An antibody Fv against an archaeal prefoldin alpha subunit

The starting design was an antibody Fv that sat against a helical surface of prefoldin subunit alpha from a Thermoprotei archaeon, held mainly by its light-chain loops and by CDR-H3 of the heavy chain. All structures and binding effects described here were predicted by computation, and none was measured.

Target sequence: MELLRFNSFEEFLRHLNAQIEQTRSQLSELLRRYNEIKERAERLRSIEERLSKALGVKLESVNEIDLKGLKLVVGARPTDEAQVLMEVIQSLKNRLEVLMKLQKLIEDIAKNLREISDMTLLVETVNDIPVKILLCEAK

Starting design: VH: QVQLVESGGGVVQPGRSLRLSCASSGFTFSSYGMHWVRQPPGKGLEWVAFIKNDGSQKYYSDSVKGRFTISRDNSKNTVYLQMNSLRAEDTALYYCARGPSGPFLRYGINYWGQGTLVTVSS VL: EIVLTQSPSSLSASVQDRVTITCRASQVIVLSLAWFQQKPGKAPKLLIYAESFLQSGVPSRFRGSGSGTDFTLTISSLQPEDFATYYCQQGDDAPVTFGGGTKVDIK

This is the structural model for those sequences.
Amino acid sequence: MELLRFNSFEEFLRHLNAQIEQTRSQLSELLRRYNEIKERAERLRSIEERLSKALGVKLESVNEIDLKGLKLVVGARPTDEAQVLMEVIQSLKNRLEVLMKLQKLIEDIAKNLREISDMTLLVETVNDIPVKILLCEAK
Amino acid sequence: QVQLVESGGGVVQPGRSLRLSCASSGFTFSSYGMHWVRQPPGKGLEWVAFIKNDGSQKYYSDSVKGRFTISRDNSKNTVYLQMNSLRAEDTALYYCARGPSGPFLRYGINYWGQGTLVTVSS
Amino acid sequence: EIVLTQSPSSLSASVQDRVTITCRASQVIVLSLAWFQQKPGKAPKLLIYAESFLQSGVPSRFRGSGSGTDFTLTISSLQPEDFATYYCQQGDDAPVTFGGGTKVDIK
């Protein structure tokens, strides 16, 4: 948890926008990589299915070890990589959704308080996401 | 090559029922959610229903809720739309459509069938 | 329910013109905004998914842009085969919704 200080709503909105743009950039790159790996995984899975049928052999599928909540995957396949990318992409999408909805809310609040003198904002964050805002009047 | 082929449309009187089918091929059907989307003649697209890849969750537009039931049979690569208590405003071309693989695009649509026409008239 | 408002509802343009179609959402949409092309008597065809990603096989003259609540489809140099109706669609929340469509007529 961190406490951030802003001298205006405009300063806080600039901070939110920077976070949004950074998150969008990360998300775009991961989505491109996911699409590339997904195609490779599908080709390899098709080959494995044909070989399994031709040879009458089941391929080993479980290679995960739990190390007190940390999962170690040995001999990861393209489908394992695609799964991890999908999980990270979903997490960043959820983060982006929260930040963008918050930005809209703060923009609306700032419009309604436009006539008020400079305000100091103290913002509590959890994993860089605002969860509480204290409006403090300047002396 | 992804293919979606709808069938079961026709002319029917108000208050009657029809069952639409959509046969799929060229992809792993059980990995994808599926949609029904309709288009009244000369009008825009209207979403009707969605079913998750395993059939565990179903969603309907308010205009059809309680009258239409979406279902799927993953062993036959087929999605169905049971349409009960049909009304004149249900007259439309009904498309079957494939959702994305994976949850992060949620209810996205990426492939469409050619549609089957349902005409409800007295 | 997320309402999508497309504009214009129709337009006429000449071959080689730049065409811009807008889609405004009543709520924030994250990634699940798509653009479809529909020619008369045909099923819709995906052009752009996830706001700005070009679907495989779609000409590069099509471009999606925007985020949040304001989205744009741009055709940089209109071709005769681009005569169609265009729809935006959100898949972020059920019920799934479409824009009202934009009919593009070629002069």

Residues are numbered sequentially along each chain, without an antibody numbering scheme. Heavy-chain Phe104 lay against target Leu31, Tyr34, Met86 and Ile89, and its backbone formed a hydrogen bond to Gln90. In CDR-L1, light-chain Val28 rested on target Met100, light-chain Val30 on target Leu96 and Glu97, and light-chain Leu31 on target Leu27 and Lys93. In CDR-L2, light-chain Phe53 covered target Ser28, Leu31 and Arg32, while light-chain Glu51 formed a salt bridge with target Arg24. The framework residue light-chain Tyr49 was hydrogen bonded to target Asn35. In CDR-L3, light-chain Asp92 paired with target Lys93 but also lay near the like charge of Glu97.

The first step combined heavy-chain G33N with light-chain S32T. The glycine, in CDR-H1, had no lasting contact with the target, and the serine, in CDR-L1, only grazed target Lys93. The modelled interface improved, and this variant became the best design so far. The asparagine made no lasting contact either, and the threonine grazed the same lysine. The contacts therefore did not explain the gain, and neither mutation could be credited alone.

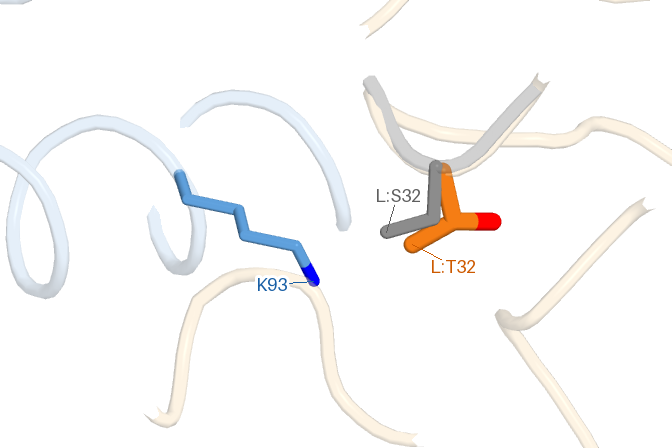
Light-chain S32T beside target Lys93, with the old side chain in gray, the new one in orange and the target's residues in blue. Only one of the repeated predictions is pictured each time, with dashes for its possible hydrogen bonds; the text counts only contacts that most of the models share.

Light-chain V30Y was tried next, replacing the valine that lay against target Leu96 and Glu97. Predicted binding was far weaker, and the mutation was dropped. The variant had no reliable pose from which to read contacts. A compact valine can fit closely against a helix, and a long phenolic side chain may have been too much for the space.

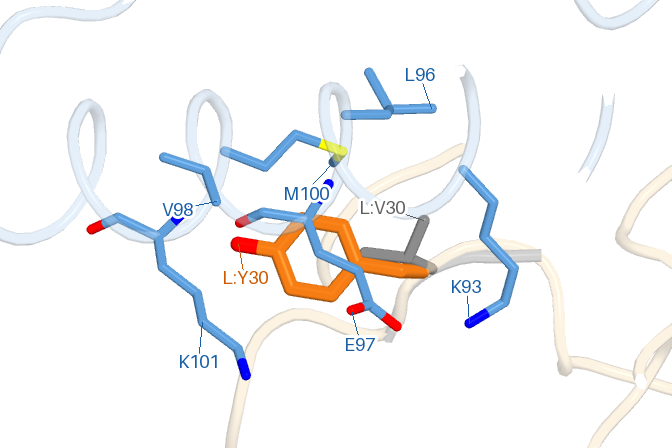
Light-chain V30Y, overlaid on the earlier design's pose, near target Leu96, Glu97 and Met100.

The following step, light-chain L31Q, changed the neighbouring leucine, which rested on target Leu27 and Lys93. The modelled interface deteriorated sharply, and the leucine was kept. The antibody could no longer be placed with confidence. Glutamine is close to leucine in size but ends in a polar amide, which probably made a poor partner for a target leucine and the hydrocarbon stem of a lysine.

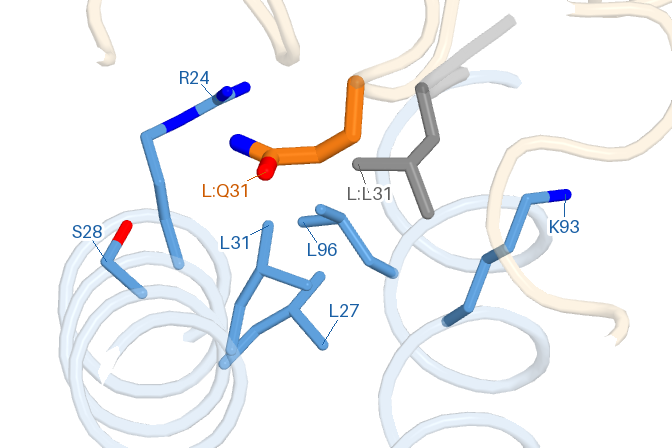
Light-chain L31Q among target Arg24, Leu27, Leu31 and Lys93.

Heavy-chain P103I was then paired with light-chain L31I. The proline, in CDR-H3, brushed target Met86 and Gln90, and the leucine lay on target Leu27 and Lys93. This pair gave much weaker predicted binding and was set aside. No dependable pose emerged. Removing a proline can loosen a loop, and isoleucine branches closer to the backbone than leucine, but the two effects could not be separated.

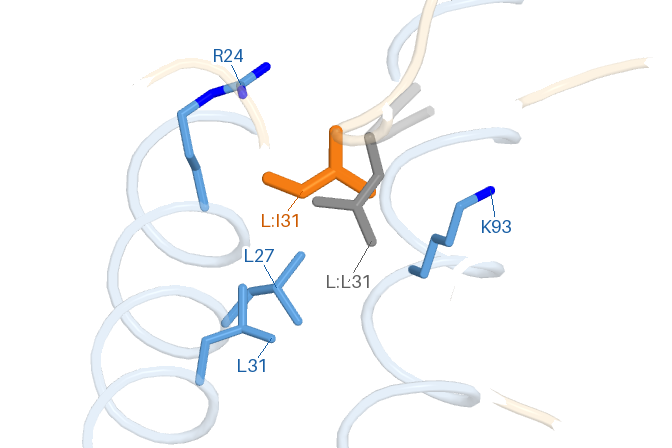
Light-chain L31I with target Arg24, Leu27, Leu31 and Lys93.

Light-chain V30L and L31V together exchanged two adjacent side chains, the valine on target Leu96 and Glu97 and the leucine on target Leu27 and Lys93. The modelled interface deteriorated greatly, so the original order stayed. The position of the antibody became uncertain. Since the loop's composition was unchanged, the result suggested that hydrophobicity alone was insufficient and that shape mattered at one or both positions.

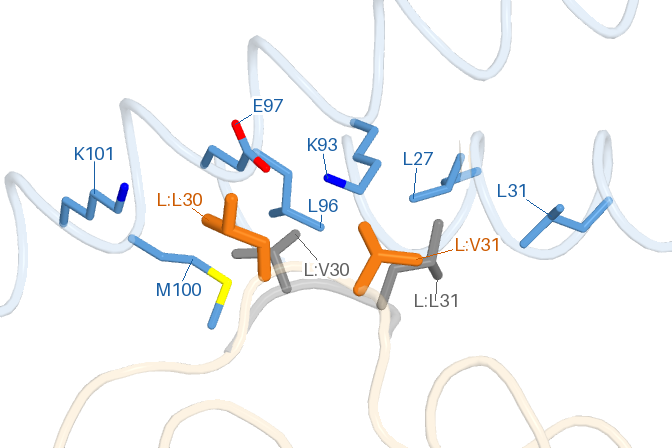
Light-chain V30L and L31V, overlaid on the earlier design's pose, near target Leu27, Lys93, Leu96 and Glu97.

Another step joined heavy-chain F104L to light-chain F53S. In the best design so far, the heavy-chain ring touched target Leu31, Tyr34, Ile89 and Gln90, and the light-chain ring touched target Ser28 and Leu31. Predicted binding became far weaker, and neither mutation was retained. The model offered no trustworthy arrangement of the complex. Both rings had covered target Leu31, so shrinking them together may have removed too much nonpolar contact there.

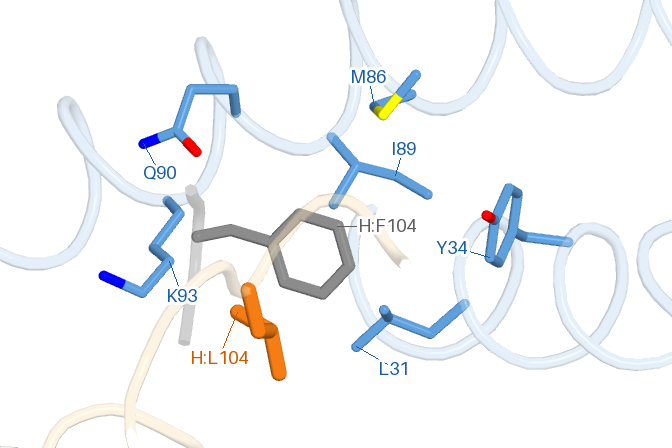
Heavy-chain F104L among target Leu31, Tyr34, Met86, Ile89 and Gln90.

Light-chain L31W and F53K came next, altering the leucine on target Leu27 and Lys93 and the phenylalanine on target Ser28 and Leu31. A large deterioration of the modelled interface followed, and the pair was discarded. The pose was unresolved. Tryptophan may have crowded the leucine's site, or lysine may have been unwelcome near target Leu31 and the positive Arg32.

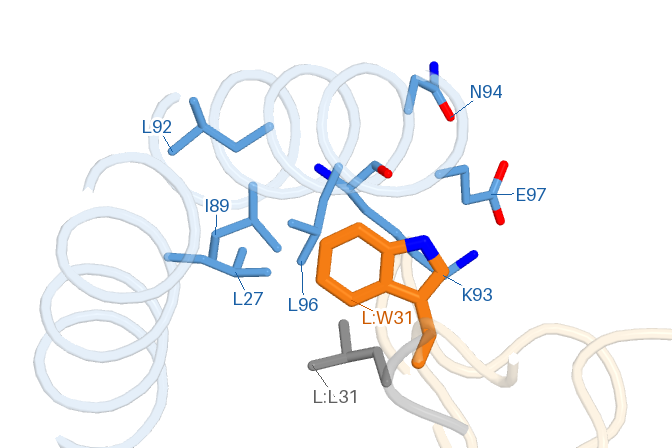
Light-chain L31W, overlaid on the earlier design's pose, near target Leu27, Ile89, Lys93 and Leu96.

Heavy-chain F104W was combined with light-chain T32L. The phenylalanine lay on target Leu31, Tyr34, Ile89 and Gln90, whereas the threonine only skimmed target Lys93. Predicted binding was much weaker, leaving the best design so far unchanged. No convincing pose was found. Both mutations added bulk in the vicinity of target Lys93, which might have prevented close approach, although either could have been responsible.

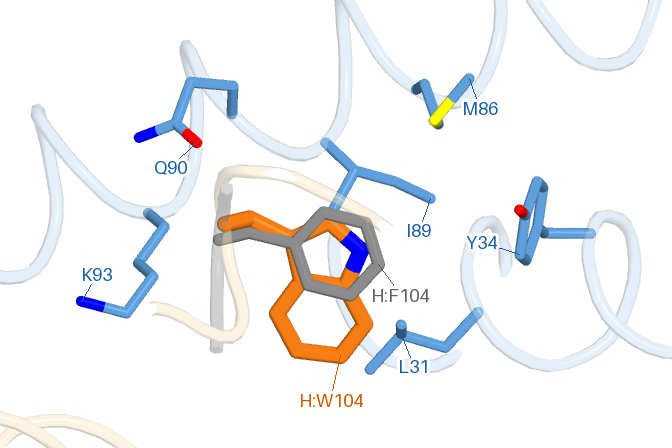
Heavy-chain F104W with target Leu31, Tyr34, Ile89, Gln90 and Lys93.

Light-chain F53Y added a hydroxyl to the ring that rested on target Ser28 and Leu31. The modelled interface deteriorated, and the tyrosine was not adopted. It still lay against target Leu31 and now formed a hydrogen bond with Ser28. A hydroxyl gives up bonds to water on entering an interface, and the new bond may not have repaid that cost.

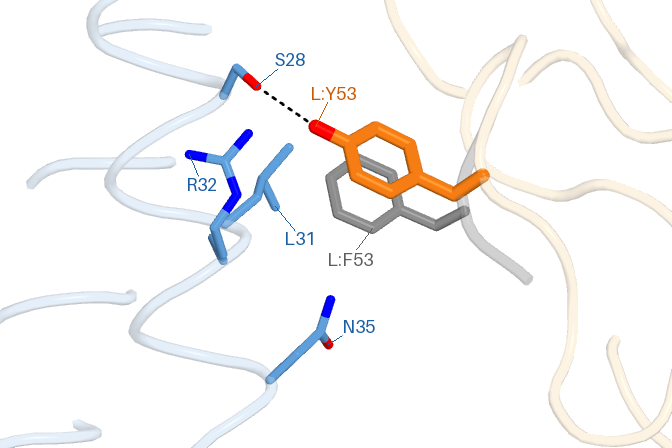
Light-chain F53Y beside target Ser28, Leu31, Arg32 and Asn35.

The next step brought together heavy-chain F104I and light-chain V30K. The phenylalanine contacted target Leu31, Tyr34, Ile89 and Gln90, and the valine contacted target Leu96 and Glu97. With both changed, predicted binding was far weaker, and the variant was abandoned. It lacked a credible pose, so there was no evidence that the lysine paired with target Glu97. Losing the flat ring, placing a charge against target Leu96, or both could account for the decline.

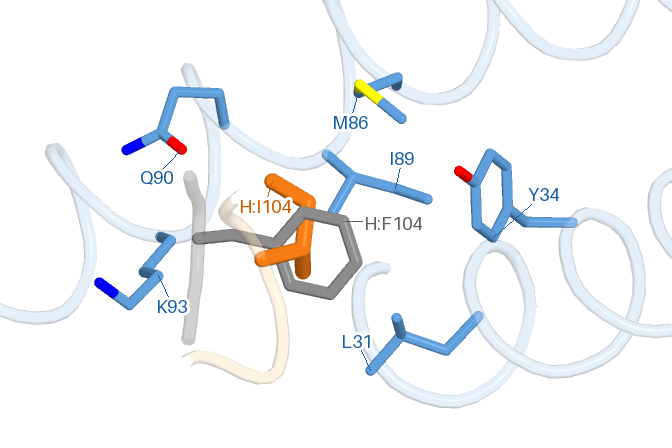
Heavy-chain F104I among target Leu31, Tyr34, Met86, Ile89 and Gln90.

Light-chain V30N and D92E were then made together. The valine sat on target Leu96 and Glu97, and the aspartate lay close to that same glutamate. The modelled interface deteriorated severely, and both mutations were dropped. The antibody had no well-defined placement. Asparagine probably suited the target leucine less than valine did, while the longer acid preserved a potentially repulsive charge.

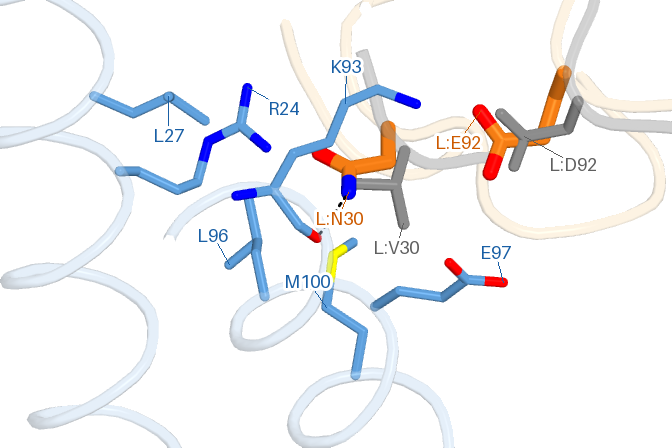
Light-chain V30N and D92E near target Lys93, Leu96, Glu97 and Met100.

Heavy-chain G102E introduced a side chain at a CDR-H3 position that had no persistent contact with the target. Predicted binding was stronger, and the variant became the best design so far. The glutamate lay against target Tyr34, formed a hydrogen bond with it and made a salt bridge with Lys38. These interactions apparently outweighed the nearby like charge of target Glu42. As the only mutation in this step, it could be credited with the gain.

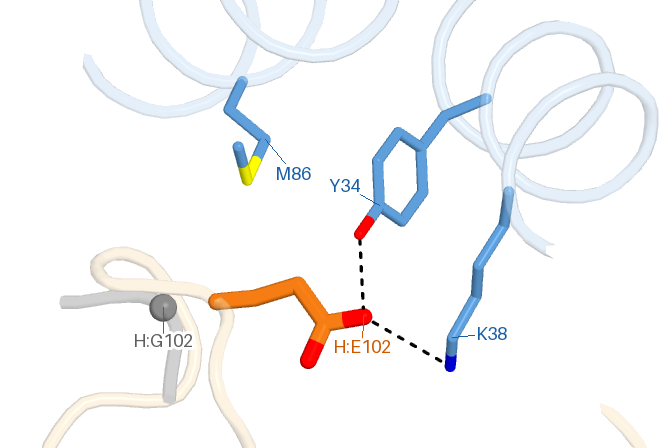
Heavy-chain G102E with target Tyr34, Lys38 and Met86.

On this background, heavy-chain F104W was paired with light-chain L31I. The phenylalanine now touched target Leu31, Tyr34, Met86, Ile89 and Gln90, and the leucine touched target Leu27, Leu31 and Lys93. The modelled interface deteriorated, so the pair was not kept. The tryptophan occupied much the same patch, reached target Lys93 and made a backbone hydrogen bond to Gln90, while the isoleucine lost contact with target Leu31. Heavy-chain Arg106 gained a salt bridge to target Glu97 and light-chain Phe53 met target Arg32, but heavy-chain Glu102 lost its hydrogen bond to target Tyr34. The changed shapes may have shifted the antibody at that bond's expense.

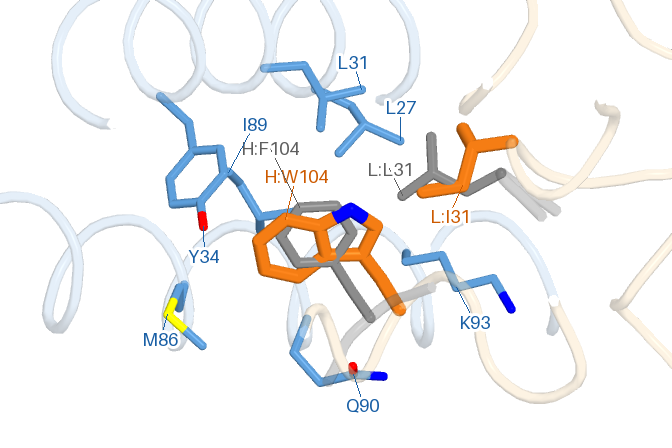
Heavy-chain F104W and light-chain L31I among target Leu27, Leu31, Tyr34, Ile89 and Lys93.

Light-chain L31I was also tried with light-chain T32D. The leucine contacted target Leu27, Leu31 and Lys93, and the threonine lightly touched that lysine. Predicted binding was weaker, and the best design so far stood. The isoleucine kept the leucine's partners, but the aspartate found no stable contact. Heavy-chain Phe104 gained backbone hydrogen bonds to target Gln90 and Lys93, and light-chain Asp92 no longer lay near target Glu97, yet heavy-chain Arg106 approached the like charge of target Lys93. That repulsion and the unpaired acid may have contributed, though the contacts gave no clear answer.

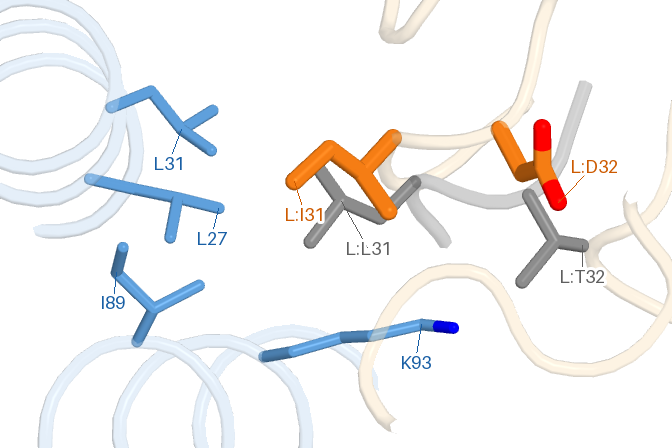
Light-chain L31I and T32D near target Leu27, Leu31, Ile89 and Lys93.

Light-chain F53V was combined with light-chain D92G. The phenylalanine rested on target Leu31, and the aspartate formed a salt bridge with target Lys93 while lying near Glu97. The modelled interface improved, and both mutations were carried forward. The valine only brushed target Asn35, and the glycine had no lasting contact. Relief from repulsion by target Glu97 may have been worth more than the salt bridge, or the smaller valine may have eased the fit, but neither mutation was tested alone.

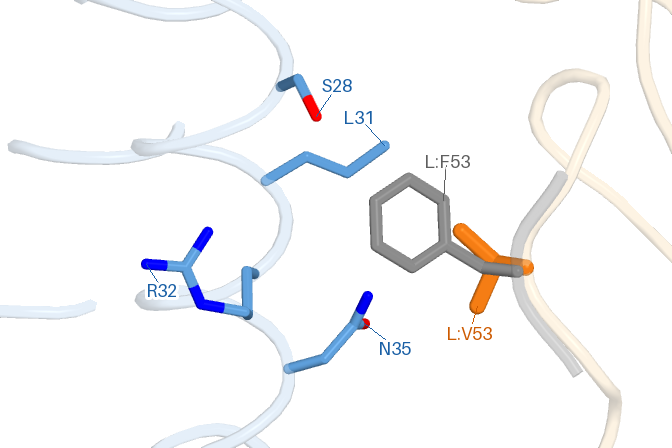
Light-chain F53V beside target Ser28, Leu31, Arg32 and Asn35.

This variant was the best overall, carrying heavy-chain G33N and G102E and light-chain S32T, F53V and D92G. Its predicted binding was far stronger than that of the starting design, although its interface was modelled with only moderate confidence.

Final design: VH: QVQLVESGGGVVQPGRSLRLSCASSGFTFSSYNMHWVRQPPGKGLEWVAFIKNDGSQKYYSDSVKGRFTISRDNSKNTVYLQMNSLRAEDTALYYCARGPSEPFLRYGINYWGQGTLVTVSS VL: EIVLTQSPSSLSASVQDRVTITCRASQVIVLTLAWFQQKPGKAPKLLIYAESVLQSGVPSRFRGSGSGTDFTLTISSLQPEDFATYYCQQGGDAPVTFGGGTKVDIK

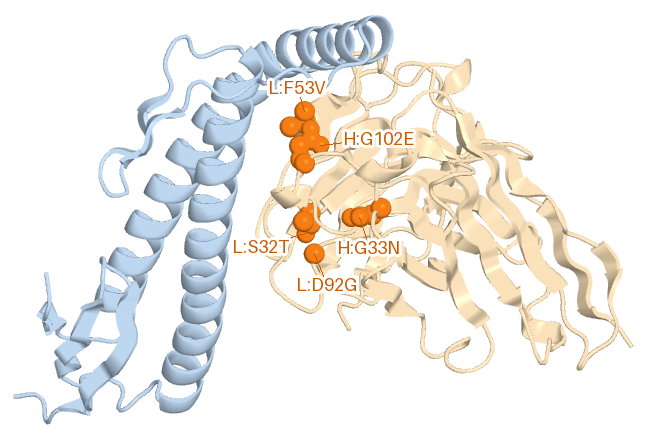
The whole final complex, with the target in pale blue, the antibody in pale orange and the side chains that differ from the start as orange spheres.

The predictions favored two nonpolar anchors on this target. One was a phenylalanine at heavy-chain position 104, against target Leu31, Tyr34, Met86, Ile89 and Gln90. The other was the aliphatic run of light-chain Val28, Val30 and Leu31, across target Leu27, Lys93, Leu96, Glu97, Met100 and Lys101. Beside these, they favored a glutamate at heavy-chain position 102 to engage target Tyr34 and Lys38. Light-chain Tyr49 retained its hydrogen bond to target Asn35, though neither it nor light-chain Val28 was varied.

Every variant that altered heavy-chain Phe104 or light-chain Val30 or Leu31 had weaker predicted binding, albeit mostly with a second mutation present. The predictions thus argued against polar groups, extra bulk or altered branching at these anchors, and against tyrosine at light-chain position 53. They favored small, uncharged residues at light-chain positions 53 and 92 when introduced together, even at the price of a salt bridge.